Side-chain replacements in a nanobody against a HAD family hydrolase

Target, a HAD family hydrolase from Alicyclobacillaceae: MKQHLLFDLDDTLIHCNRFFNEARTEFLNAMLSFFKGTPIERKLIDDTQQHIDLSGIEQHGLGKHRFPESLAATYRLMCEKYGKTPVKHEEDELTAIGYGVYTKPIELYPHAHETLEKLRSEGHELYLYTGGDHEIQTAKVLNAGLHEFFPEKRRFISEHKNRSVLAKIMQERGLEHPHTWMVGNSARNDIRPALEEGIHAIHLPDKGGWSFDQADLNVPVVGRFYTLDTIKGVPEVIREHVTEAKR

Starting nanobody, numbered sequentially along its chain: EVQLQASGGGLVQAGGSLRLSCAASGSLSKYYTRAWYRQSPGKERELVAKSDDGRTTYADSVKGRFTISNDAAKNTVDLQMNSLKPEDTAVYYCNAVRYFKYYGGDVELEVWGQGTQVTVSS

Predicted starting complex, target first:
């Protein structure tokens, strides 16, 4: 029986958080250097940058400019706080650190390509279901070569990944609950909505440890729910389900 | 950008009822988790009721007495409080949360209303 598998993108199929963490570390080090001689602390810079970034997303939505603009805005705020005259090349350097995350080569997670190919060869339909900015996420798909597995009509890019959006996708594509799976790393954005909708879920947490917020998953489980260390295990889970359903 | 304004608090006799309302300055469509919390003197703030994309959850101490509801047309989150007890005396806060994924992880963006005092006399 053909299954329909919705895959999350960032930190499920491709590395994402690592590049942002590297950029934030570079940003923090540059800021500490630019403000040498002041009592500025790494925690203040970090907290301020996160606040500005989230505020910008709240006001303007997700987009490629949010993160870089938040770095520059943090710099200007700290200049005001510590009495430093802003220096253009310093601000430009920080802005460039921010935009650099989008120019990094795309790195697939181990076994991601192999797994997708195996699922497709076994007759299953693959969908991409990712949060984020449409332009950015489309570029990631193309640069990673993932469009081979996810043609445009099977890609869903949404700012929110709640139950309501998932249900709408399922209705529009005629996806049936007993044959539909969500595969992702996020307990709150991938797994909980799938469990609430009553489809099957495969949780791929970033670490080998099985950790997720129990409050996030305190919902009735109607479909099947698995937690795997790696994406490599997904085809076996699907095959076992298909075999059992034939009985 | 979205601001929350809580209202409807006041003094009420034990066994009485009170309806709190939390009005939003803009659309709550992106903030699909809405909640009421309360804080009694000398205690930590505690969850009273939550509406999470239509799924409701209640603290055991208020279950069966309180009802959270959403009104998309009025852009409000309400808390109907029945059979009030002196132990329900607290400052009540409304909250709305938007969840999304970026940096590869889960992010919460939340807004809070100012508190409204509820006092239940014996």
């Amino acid at each position: 029986m053909k299954q329909h598998l919705l895959f999350d993108l960032d930190d499920t199929l491709i590395h994402c958080n690592r590049f942002f963490n590297e950029a934030r570390t570079e940003f923090l080090n540059a800021m500490l250097s630019f403000f040498k001689g002041t009592p500025i602390e790494r925690k203040l810079i970090d907290d301020t940058q996160q606040h500005i970034d989230l505020s910008g997303i709240e006001q303007h939505g997700l987009g490629k400019h949010r993160f870089p603009e938040s770095l520059a805005a943090t710099y200007r705020l700290m200049c005001e706080k510590y009495g430093k005259t802003p220096v253009k090349h310093e601000e430009d350097e920080l802005t460039a650190i921010g935009y650099g995350v989008y120019t990094k080569p795309i790195e697939l997670y181990p076994h991601a390509h192999e797994t997708l190919e195996k699922l497709r060869s076994e007759g299953h339909e693959l969908y991409l279901y990712t949060g984020g900015d449409h332009e950015i996420q489309t570029a990631k798909v193309l640069n990673a070569g993932l469009h081979e597995f996810f043609p445009e009509k099977r890609r869903f890019i949404s700012e929110h990944k709640n139950r309501s959006v998932l249900a709408k996708i399922m209705q529009e594509r005629g996806l049936e609950h007993p044959h539909t799976w969500m595969v992702g790393n996020s307990a709150r954005n991938d797994i909980r909505p799938a469990l609430e909708e009553g489809i099957h879920a495969i949780h791929l947490p970033d670490k080998g440890g099985w950790s997720f917020d129990q409050a996030d998953l305190n919902v009735p489980v109607v479909g099947r729910f698995y937690t795997l260390d790696t994406i490599k295990g997904v085809p076996e889970v699907i095959r076992e389900h298909v075999t059992e359903a034939k009985r | 950008e979205v601001q929350l304004q809580a209202s409807g608090g006041g003094l009420v006799q034990a066994g009485g009822s009170l309806r709190l309302s939390c009005a939003a300055s803009g659309s709550l469509s992106k903030y699909y988790t809405r909640a009421w919390y309360r804080q009694s003197p000398g205690k930590e703030r505690e969850l009273v009721a939550k509406s999470d994309d239509g799924r409701t959850t209640y603290a055991d101490s208020v279950k069966g007495r309180f009802t959270i509801s959403n009104d998309a047309a009025k852009n409000t989150v309400d808390l109907q409080m029945n059979s009030l007890k002196p132990e329900d005396t607290a400052v009540y806060y409304c909250n709305a949360v938007r969840y999304f994924k970026y940096y590869g992880g889960d992010v919460e963006l939340e807004v809070w209303g100012q508190g409204t005092q509820v006092t239940v006399s014996s």

All structures and outcomes here came from a predictive model, and real binding may differ.

1. The first design made the replacements F100L/E108D in CDR3 of the starting nanobody, which served as the reference. Phe100 had rested against target Ile57 and Leu62, with a backbone hydrogen bond to Asn189, while Glu108 had no lasting contact. The variant was predicted to hold the target more loosely than the reference did. It could not be placed reliably, so a loss of aromatic packing was only a possible explanation.

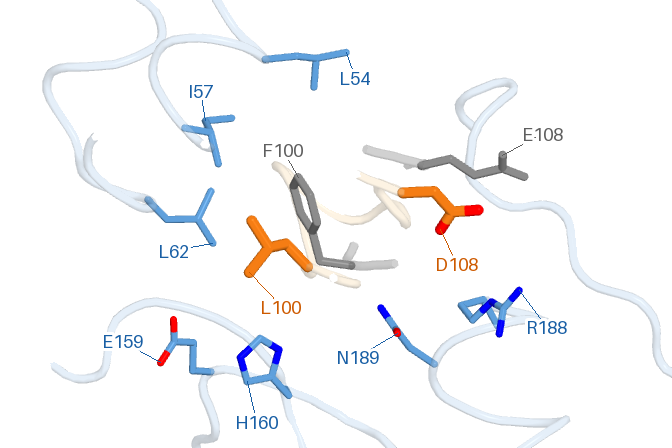
F100L/E108D near target Ile57, Leu62 and Asn189, with old side chains in gray, new ones in orange and target residues in blue. The close-ups each come from a single predicted structure, whose polar contacts are dashed; a bond that most other predictions lack is treated as absent in the text.

2. R98T/G105R removed one arginine from CDR3 and added another. Arg98 had formed a salt bridge with target Glu159 and touched His160, and Gly105 had no steady partner. Predicted binding improved, and this design became the reference. Thr98 hydrogen-bonded to target His160, while Arg105 lay against target Phe20 and Trp210 and paired with target Asp53. These gains apparently outweighed the nearby positive charge of target Arg24 and some lost contacts at binder Lys30 and Tyr103, though neither replacement could be credited alone.

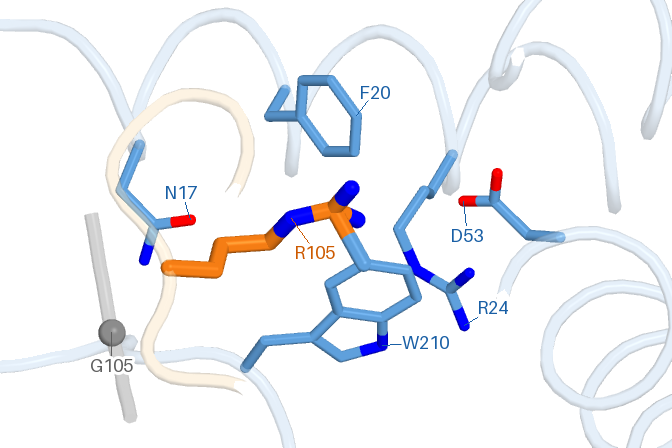
G105R with target Phe20, Arg24, Asp53 and Trp210.

3. Y102R/R105E changed two residues that shared target Asp53. Tyr102 had hydrogen-bonded to it while touching target Ile57 and Leu62, and Arg105 had supplied the salt bridge. Against the reference, the variant's computed binding was judged far worse. No dependable binding mode emerged. Glutamate may have repelled the aspartate, and arginine may have suited the nonpolar patch poorly.

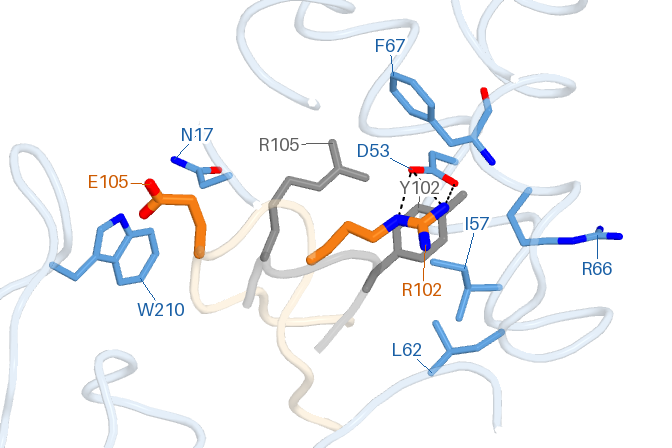
Y102R/R105E with target Asp53, Ile57, Leu62 and Trp210.

4. Y32F/Y99R replaced two tyrosines. Tyr32 in CDR1 had leaned on target His160 and Asn162, while Tyr99 in CDR3 had lain against target Arg188 and bonded to His160 through its own backbone. Of the two designs, the reference was by far the better predicted binder. The variant's position was uncertain, but repulsion between Arg99 and target Arg188 was a plausible cause.

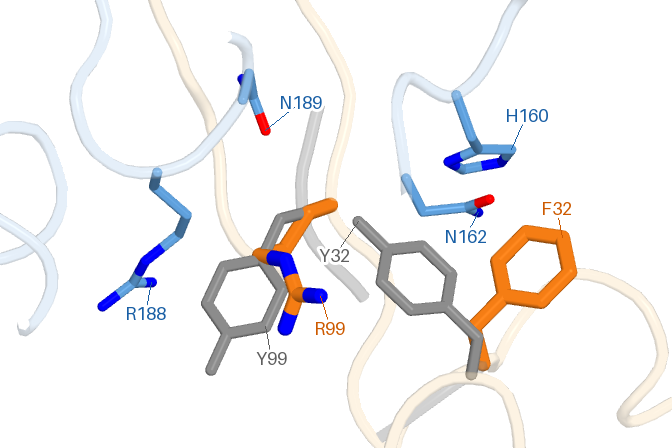
Y32F/Y99R with target His160, Asn162 and Arg188.

5. D53N/Y99R combined the same arginine with a change in CDR2. Binder Asp53 had hydrogen-bonded to target Asn162 and Ser164 and to the backbone of Arg163 and Ser164. After these replacements, the nanobody was expected to hold on far more loosely than the reference. The model found no convincing complex. Asparagine is a poorer hydrogen-bond acceptor than aspartate, which could have mattered, although Y99R was common to this loss and the previous one.

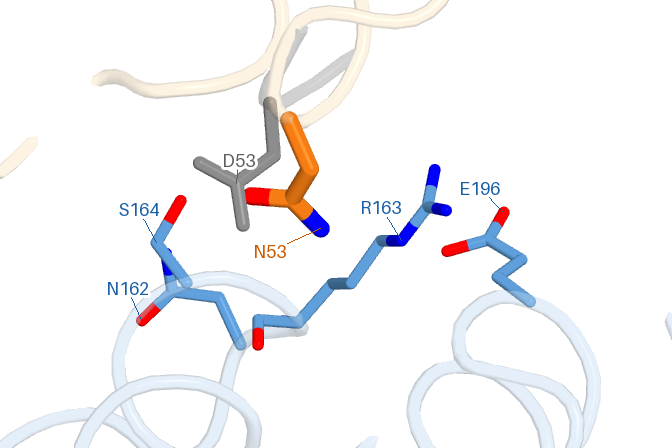
D53N, overlaid on the reference pose, with target Asn162, Arg163 and Ser164.

6. K30D/Y32F altered CDR1, where Lys30 and Tyr32 had both touched target His160. Modelled binding worsened sharply, and there was no trustworthy structure to explain why. Y32F had now appeared in two large losses, raising the possibility that the tyrosine hydroxyl mattered, but its effect could not be separated from the charge reversal.

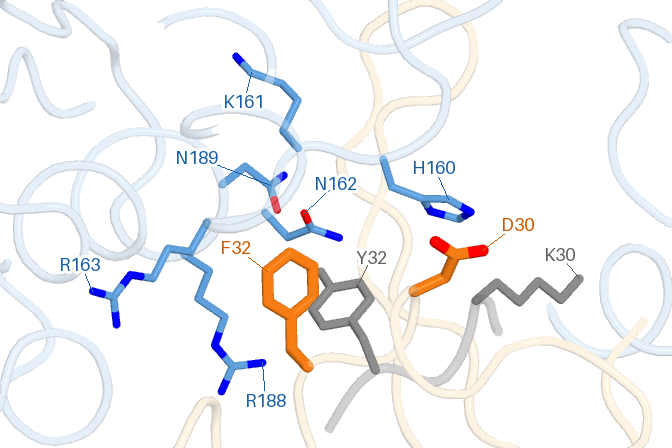
K30D/Y32F with target His160, Lys161 and Asn162.

7. Y31S/T98R/R105G/L109A undid both replacements of design 2 and shortened two other side chains. Thr98 had bonded to target His160, and Arg105 had engaged target Phe20, Asp53 and Trp210. Leu109 had rested on target Glu58, which Tyr31 only grazed. Compared with the reference, predicted binding was rated far worse. The variant had no reliable placement, and giving up the earlier gain probably contributed, perhaps along with reduced packing at position 109.

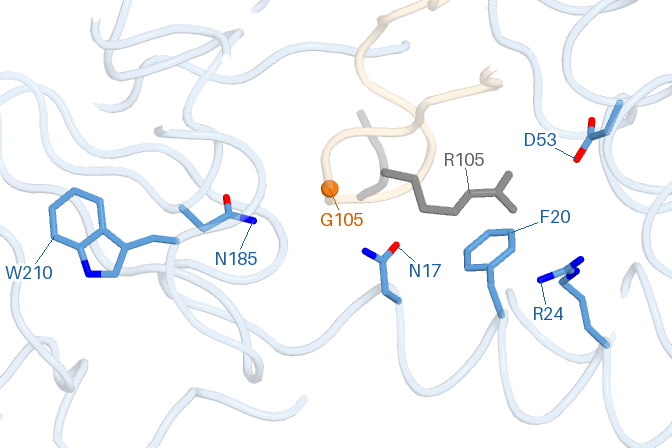
R105G with target Phe20, Asp53 and Trp210.

8. Y31H/Y103K/G104R/L109Y changed the same two neighbours of target Glu58 and the middle of CDR3. Tyr103 had contacted target Phe20, Gly63 and the target's own Tyr102, and Gly104 had brushed target Asp10, Asp11, Cys16 and Asn17. Between reference and variant, the prediction strongly favored the reference. The new contacts could not be established. Arginine may have been too large for the space around the glycine, and lysine gave up an aromatic ring.

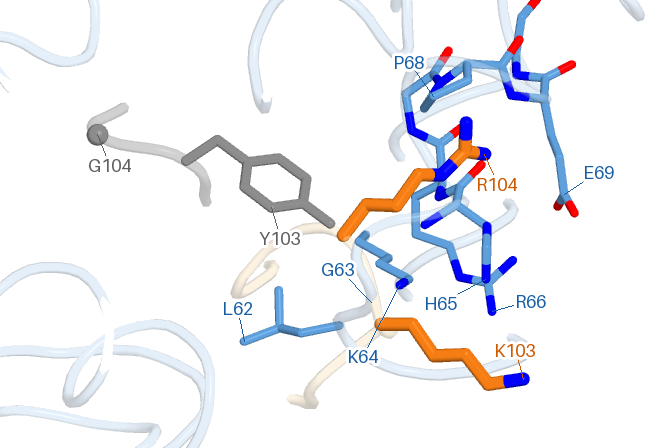
Y103K/G104R, overlaid on the reference pose, with the target stretch from Leu62 to Ser70.

9. D52L/F100I/Y103F/R105W put hydrophobic side chains at four positions. Asp52 in CDR2 had paired with target Arg192, and Arg105 with target Asp53. Phe100 had covered target Ile57, Leu62 and His160, and Tyr103 had hydrogen-bonded to target Gly63 and Tyr102. With these replacements, the computed hold on the target was far looser than that of the reference. No clear arrangement was found, possibly because two salt bridges and a hydroxyl were removed together.

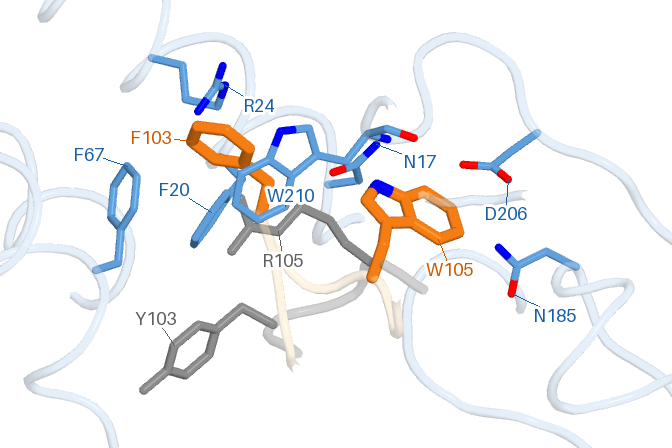
Y103F/R105W, overlaid on the reference pose, with target Phe20, Phe67 and Trp210.

10. Y32F/D53G changed two residues bordering target Asn162. Tyr32 had lain against it, and binder Asp53 had bonded along the target segment from Asn162 to Ser164. Predicted binding fell steeply, and the nanobody could not be positioned with confidence. Glycine could make none of the aspartate's side-chain bonds, a likely cost, but Y32F again prevented a clean attribution.

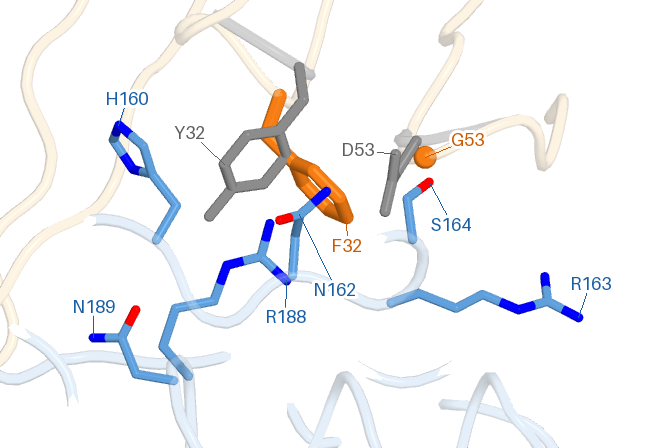
Y32F/D53G, overlaid on the reference pose, with target His160, Asn162 and Ser164.

11. R105K/D106G replaced adjacent CDR3 residues. Arg105 had combined its salt bridge with packing against target Phe20 and Trp210, while Asp106 had hydrogen-bonded to target Ser186 and Asn189. Set against the reference, the variant was judged a far worse binder by the model. Its geometry remained unresolved. Lysine kept the charge, so the loss may have reflected arginine's flat guanidinium group, the aspartate's bonds or added loop flexibility.

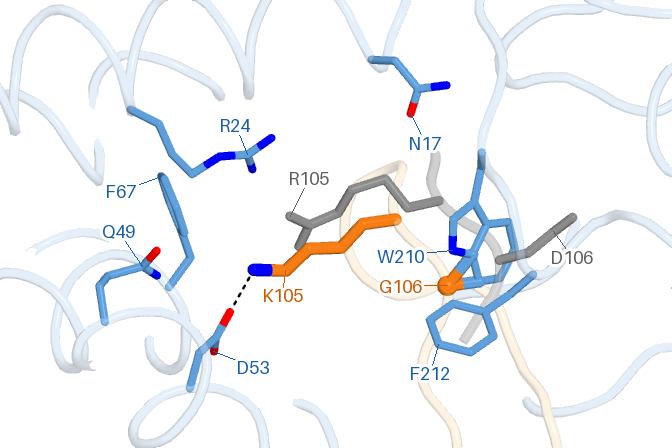
R105K/D106G with target Asn17, Asp53 and Trp210.

12. K30T/D106Y replaced Lys30, which had touched target His160, and Asp106, which had made its hydrogen bonds close to the like charge of target Asp213. Of the pair, the reference was predicted to bind much better. The variant yielded no credible complex. Together with design 11, this suggested that a small hydrogen-bond acceptor at position 106 was worth some repulsion, though neither design isolated it.

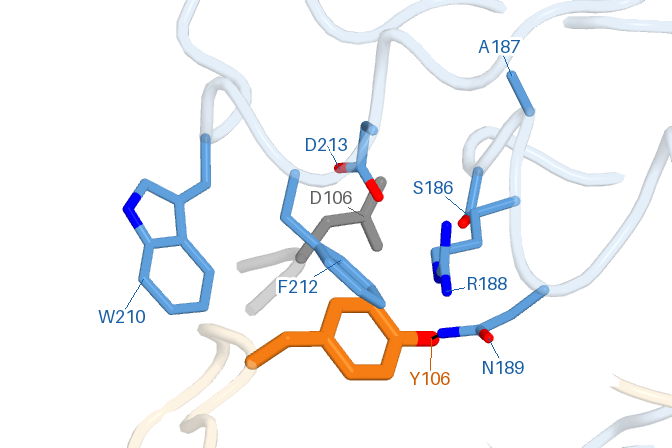
D106Y with target Ser186, Asn189 and Asp213.

13. R55Y/L109I changed one residue each in CDR2 and CDR3. Arg55 had formed a salt bridge with target Glu196 while sitting near target Arg192, and Leu109 had rested on target Glu58. Afterwards, the nanobody was predicted to grip more tightly than the reference, and it became the new reference. Tyr55 lay against target Glu196 and Val219, and Ile109 kept the Glu58 contact. Trading a charge in mixed surroundings for neutral packing was a reasonable explanation, although the isoleucine may also have helped.

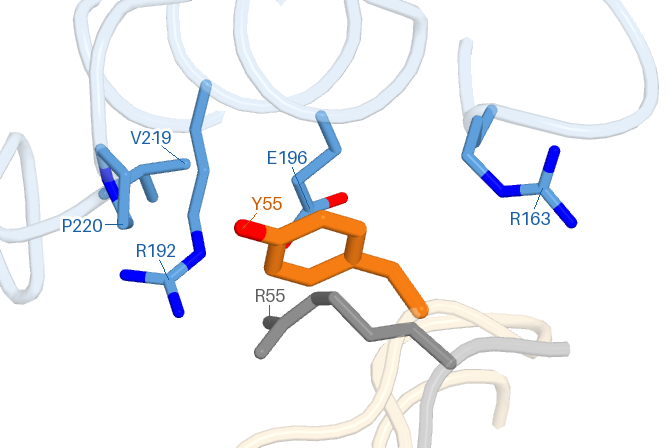
R55Y with target Arg192, Glu196 and Val219.

14. Y31S/D52E shortened one side chain and lengthened another. In the new reference, Tyr31 had hydrogen-bonded to target Glu58, and Asp52 had paired with target Arg188 and Arg192. Computed binding worsened. Ser31 bonded to target His160, while Glu52 met target Asn162 and the Arg163 backbone and made neither salt bridge. Binder Tyr32 and Thr33 also lost contacts. These losses probably outweighed the gains, which included a salt bridge from binder Glu108 to target Arg188.

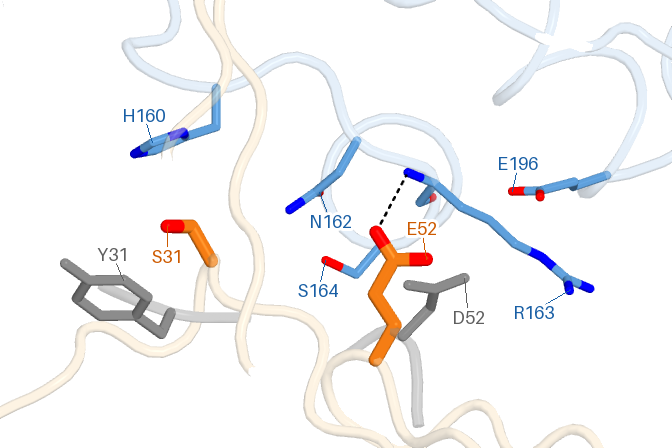
Y31S/D52E, with the reference overlaid on the variant's pose, near target His160, Asn162 and Arg163.

15. K30D/V107A reversed a CDR1 charge and trimmed a CDR3 side chain. Lys30 had paired with target Glu159 in this reference, and Val107 had touched target Leu54. In the comparison with the reference, predicted binding came out far worse. No placement was secure enough to show the cause. Alanine may have fallen short of the leucine, but the two replacements were not tested separately.

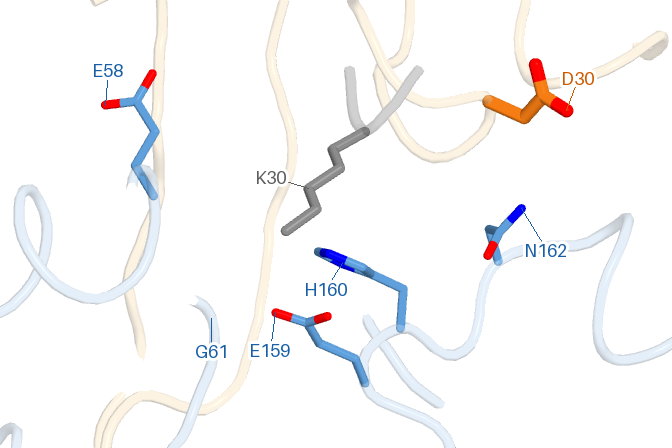
K30D, overlaid on the reference pose, with target Glu159 and His160.

16. K30D/Y31S/T33V/Y102L reworked CDR1 and one CDR3 position. Lys30, Tyr31 and Thr33 had made polar contacts with target Glu159, Glu58 and Arg188, respectively. Tyr102 had contacted target Asp53, Ile57, Leu62 and the Phe67 backbone. Of the two designs, the better predicted binder was the variant, which became the reference. Asp30 had no steady partner, Ser31 bonded to target His160, Val33 grazed target Arg188, and Leu102 lay against target Ile57. Binder Asp52 exchanged its Arg188 salt bridge for a hydrogen bond to target Asn218, Tyr55 gained target Arg163 and Asn218, and Tyr32 lost its packing. The contacts did not clearly explain the gain, though CDR2 may have settled more favorably. K30D and Y31S, seen earlier only in losses, were evidently tolerable in this combination.

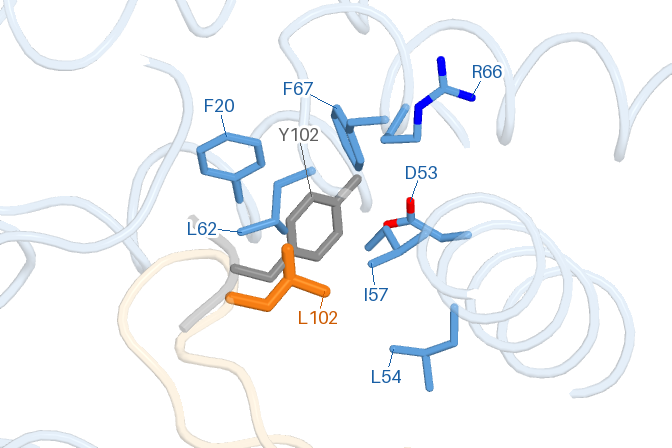
Y102L with target Asp53, Ile57, Leu62 and Phe67.

17. D52R/L102G/D106E/I109F changed CDR2 and CDR3 together. Asp52 had engaged target Arg192 and Asn218, and Asp106 had bonded along the target loop from Ser186 to Asn189. Leu102 and Ile109 had touched target Ile57 and Glu58, respectively. After these replacements, the expected hold was far looser than that of the reference. No reliable complex was obtained. Repulsion between Arg52 and target Arg192, lost packing at position 102 and an overlong acid at position 106 were all possible causes.

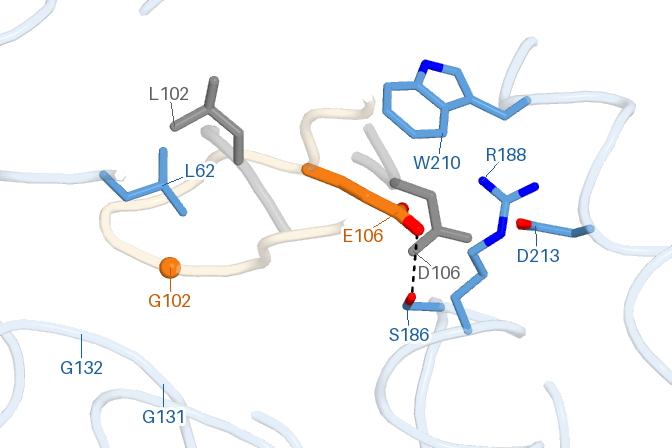
L102G/D106E with target Leu62, Ser186, Arg188 and Trp210.

The best design overall was design 16, which carried K30D/Y31S/T33V/R55Y/R98T/Y102L/G105R/L109I, accumulated from designs 2, 13 and 16. It was predicted to bind far better than the starting nanobody, with moderate confidence in its modelled interface.

Final sequence: EVQLQASGGGLVQAGGSLRLSCAASGSLSDSYVRAWYRQSPGKERELVAKSDDGYTTYADSVKGRFTISNDAAKNTVDLQMNSLKPEDTAVYYCNAVTYFKLYGRDVEIEVWGQGTQVTVSS

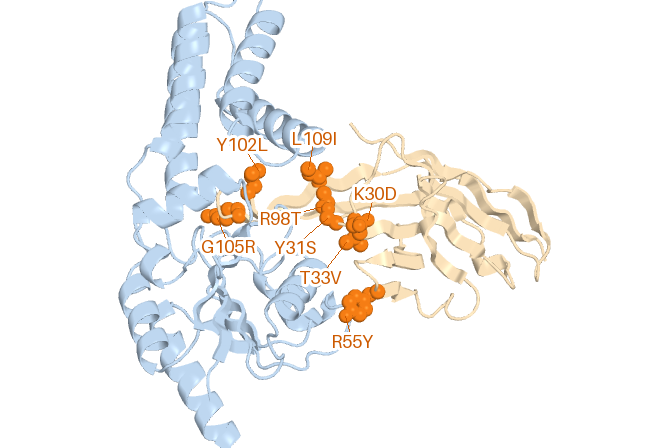
The whole final complex, with the target in pale blue, the nanobody in pale orange and side chains that differ from the start as orange spheres.

Against this target, the predictions favored a CDR3 that mixed hydrophobic packing with well-placed charges. Aromatic side chains at binder positions 99, 100 and 103 met target Arg188 and Trp210, Ile57 and Leu62, and Phe20 and Phe67, respectively. Aliphatic residues at 102, 107 and 109 lined the target helix bearing Leu54, Ile57 and Glu58. Binder Lys101, which was never varied, paired with target Asp8 and Asp190, and binder Asp106 bonded along the target loop from Ser186 to Asn189. Glycine remained at 104, and Thr98 and Arg105 were favored as a pair, with the arginine finally reaching target Asp206. In CDR2, the preferred residues were aspartates at 52 and 53, facing target Arg192 and the segment from Asn162 to Ser164, and tyrosine at 55. CDR1 accepted joint changes at 30, 31 and 33.

The predictions disfavored designs that put arginine at binder position 52 or 99 beside the target's arginines, replaced the aspartate at 52, 53 or 106, removed a ring at 100 or 103, enlarged Gly104 or included Y32F. Every design changed at least two residues, so these preferences were inferred from combinations.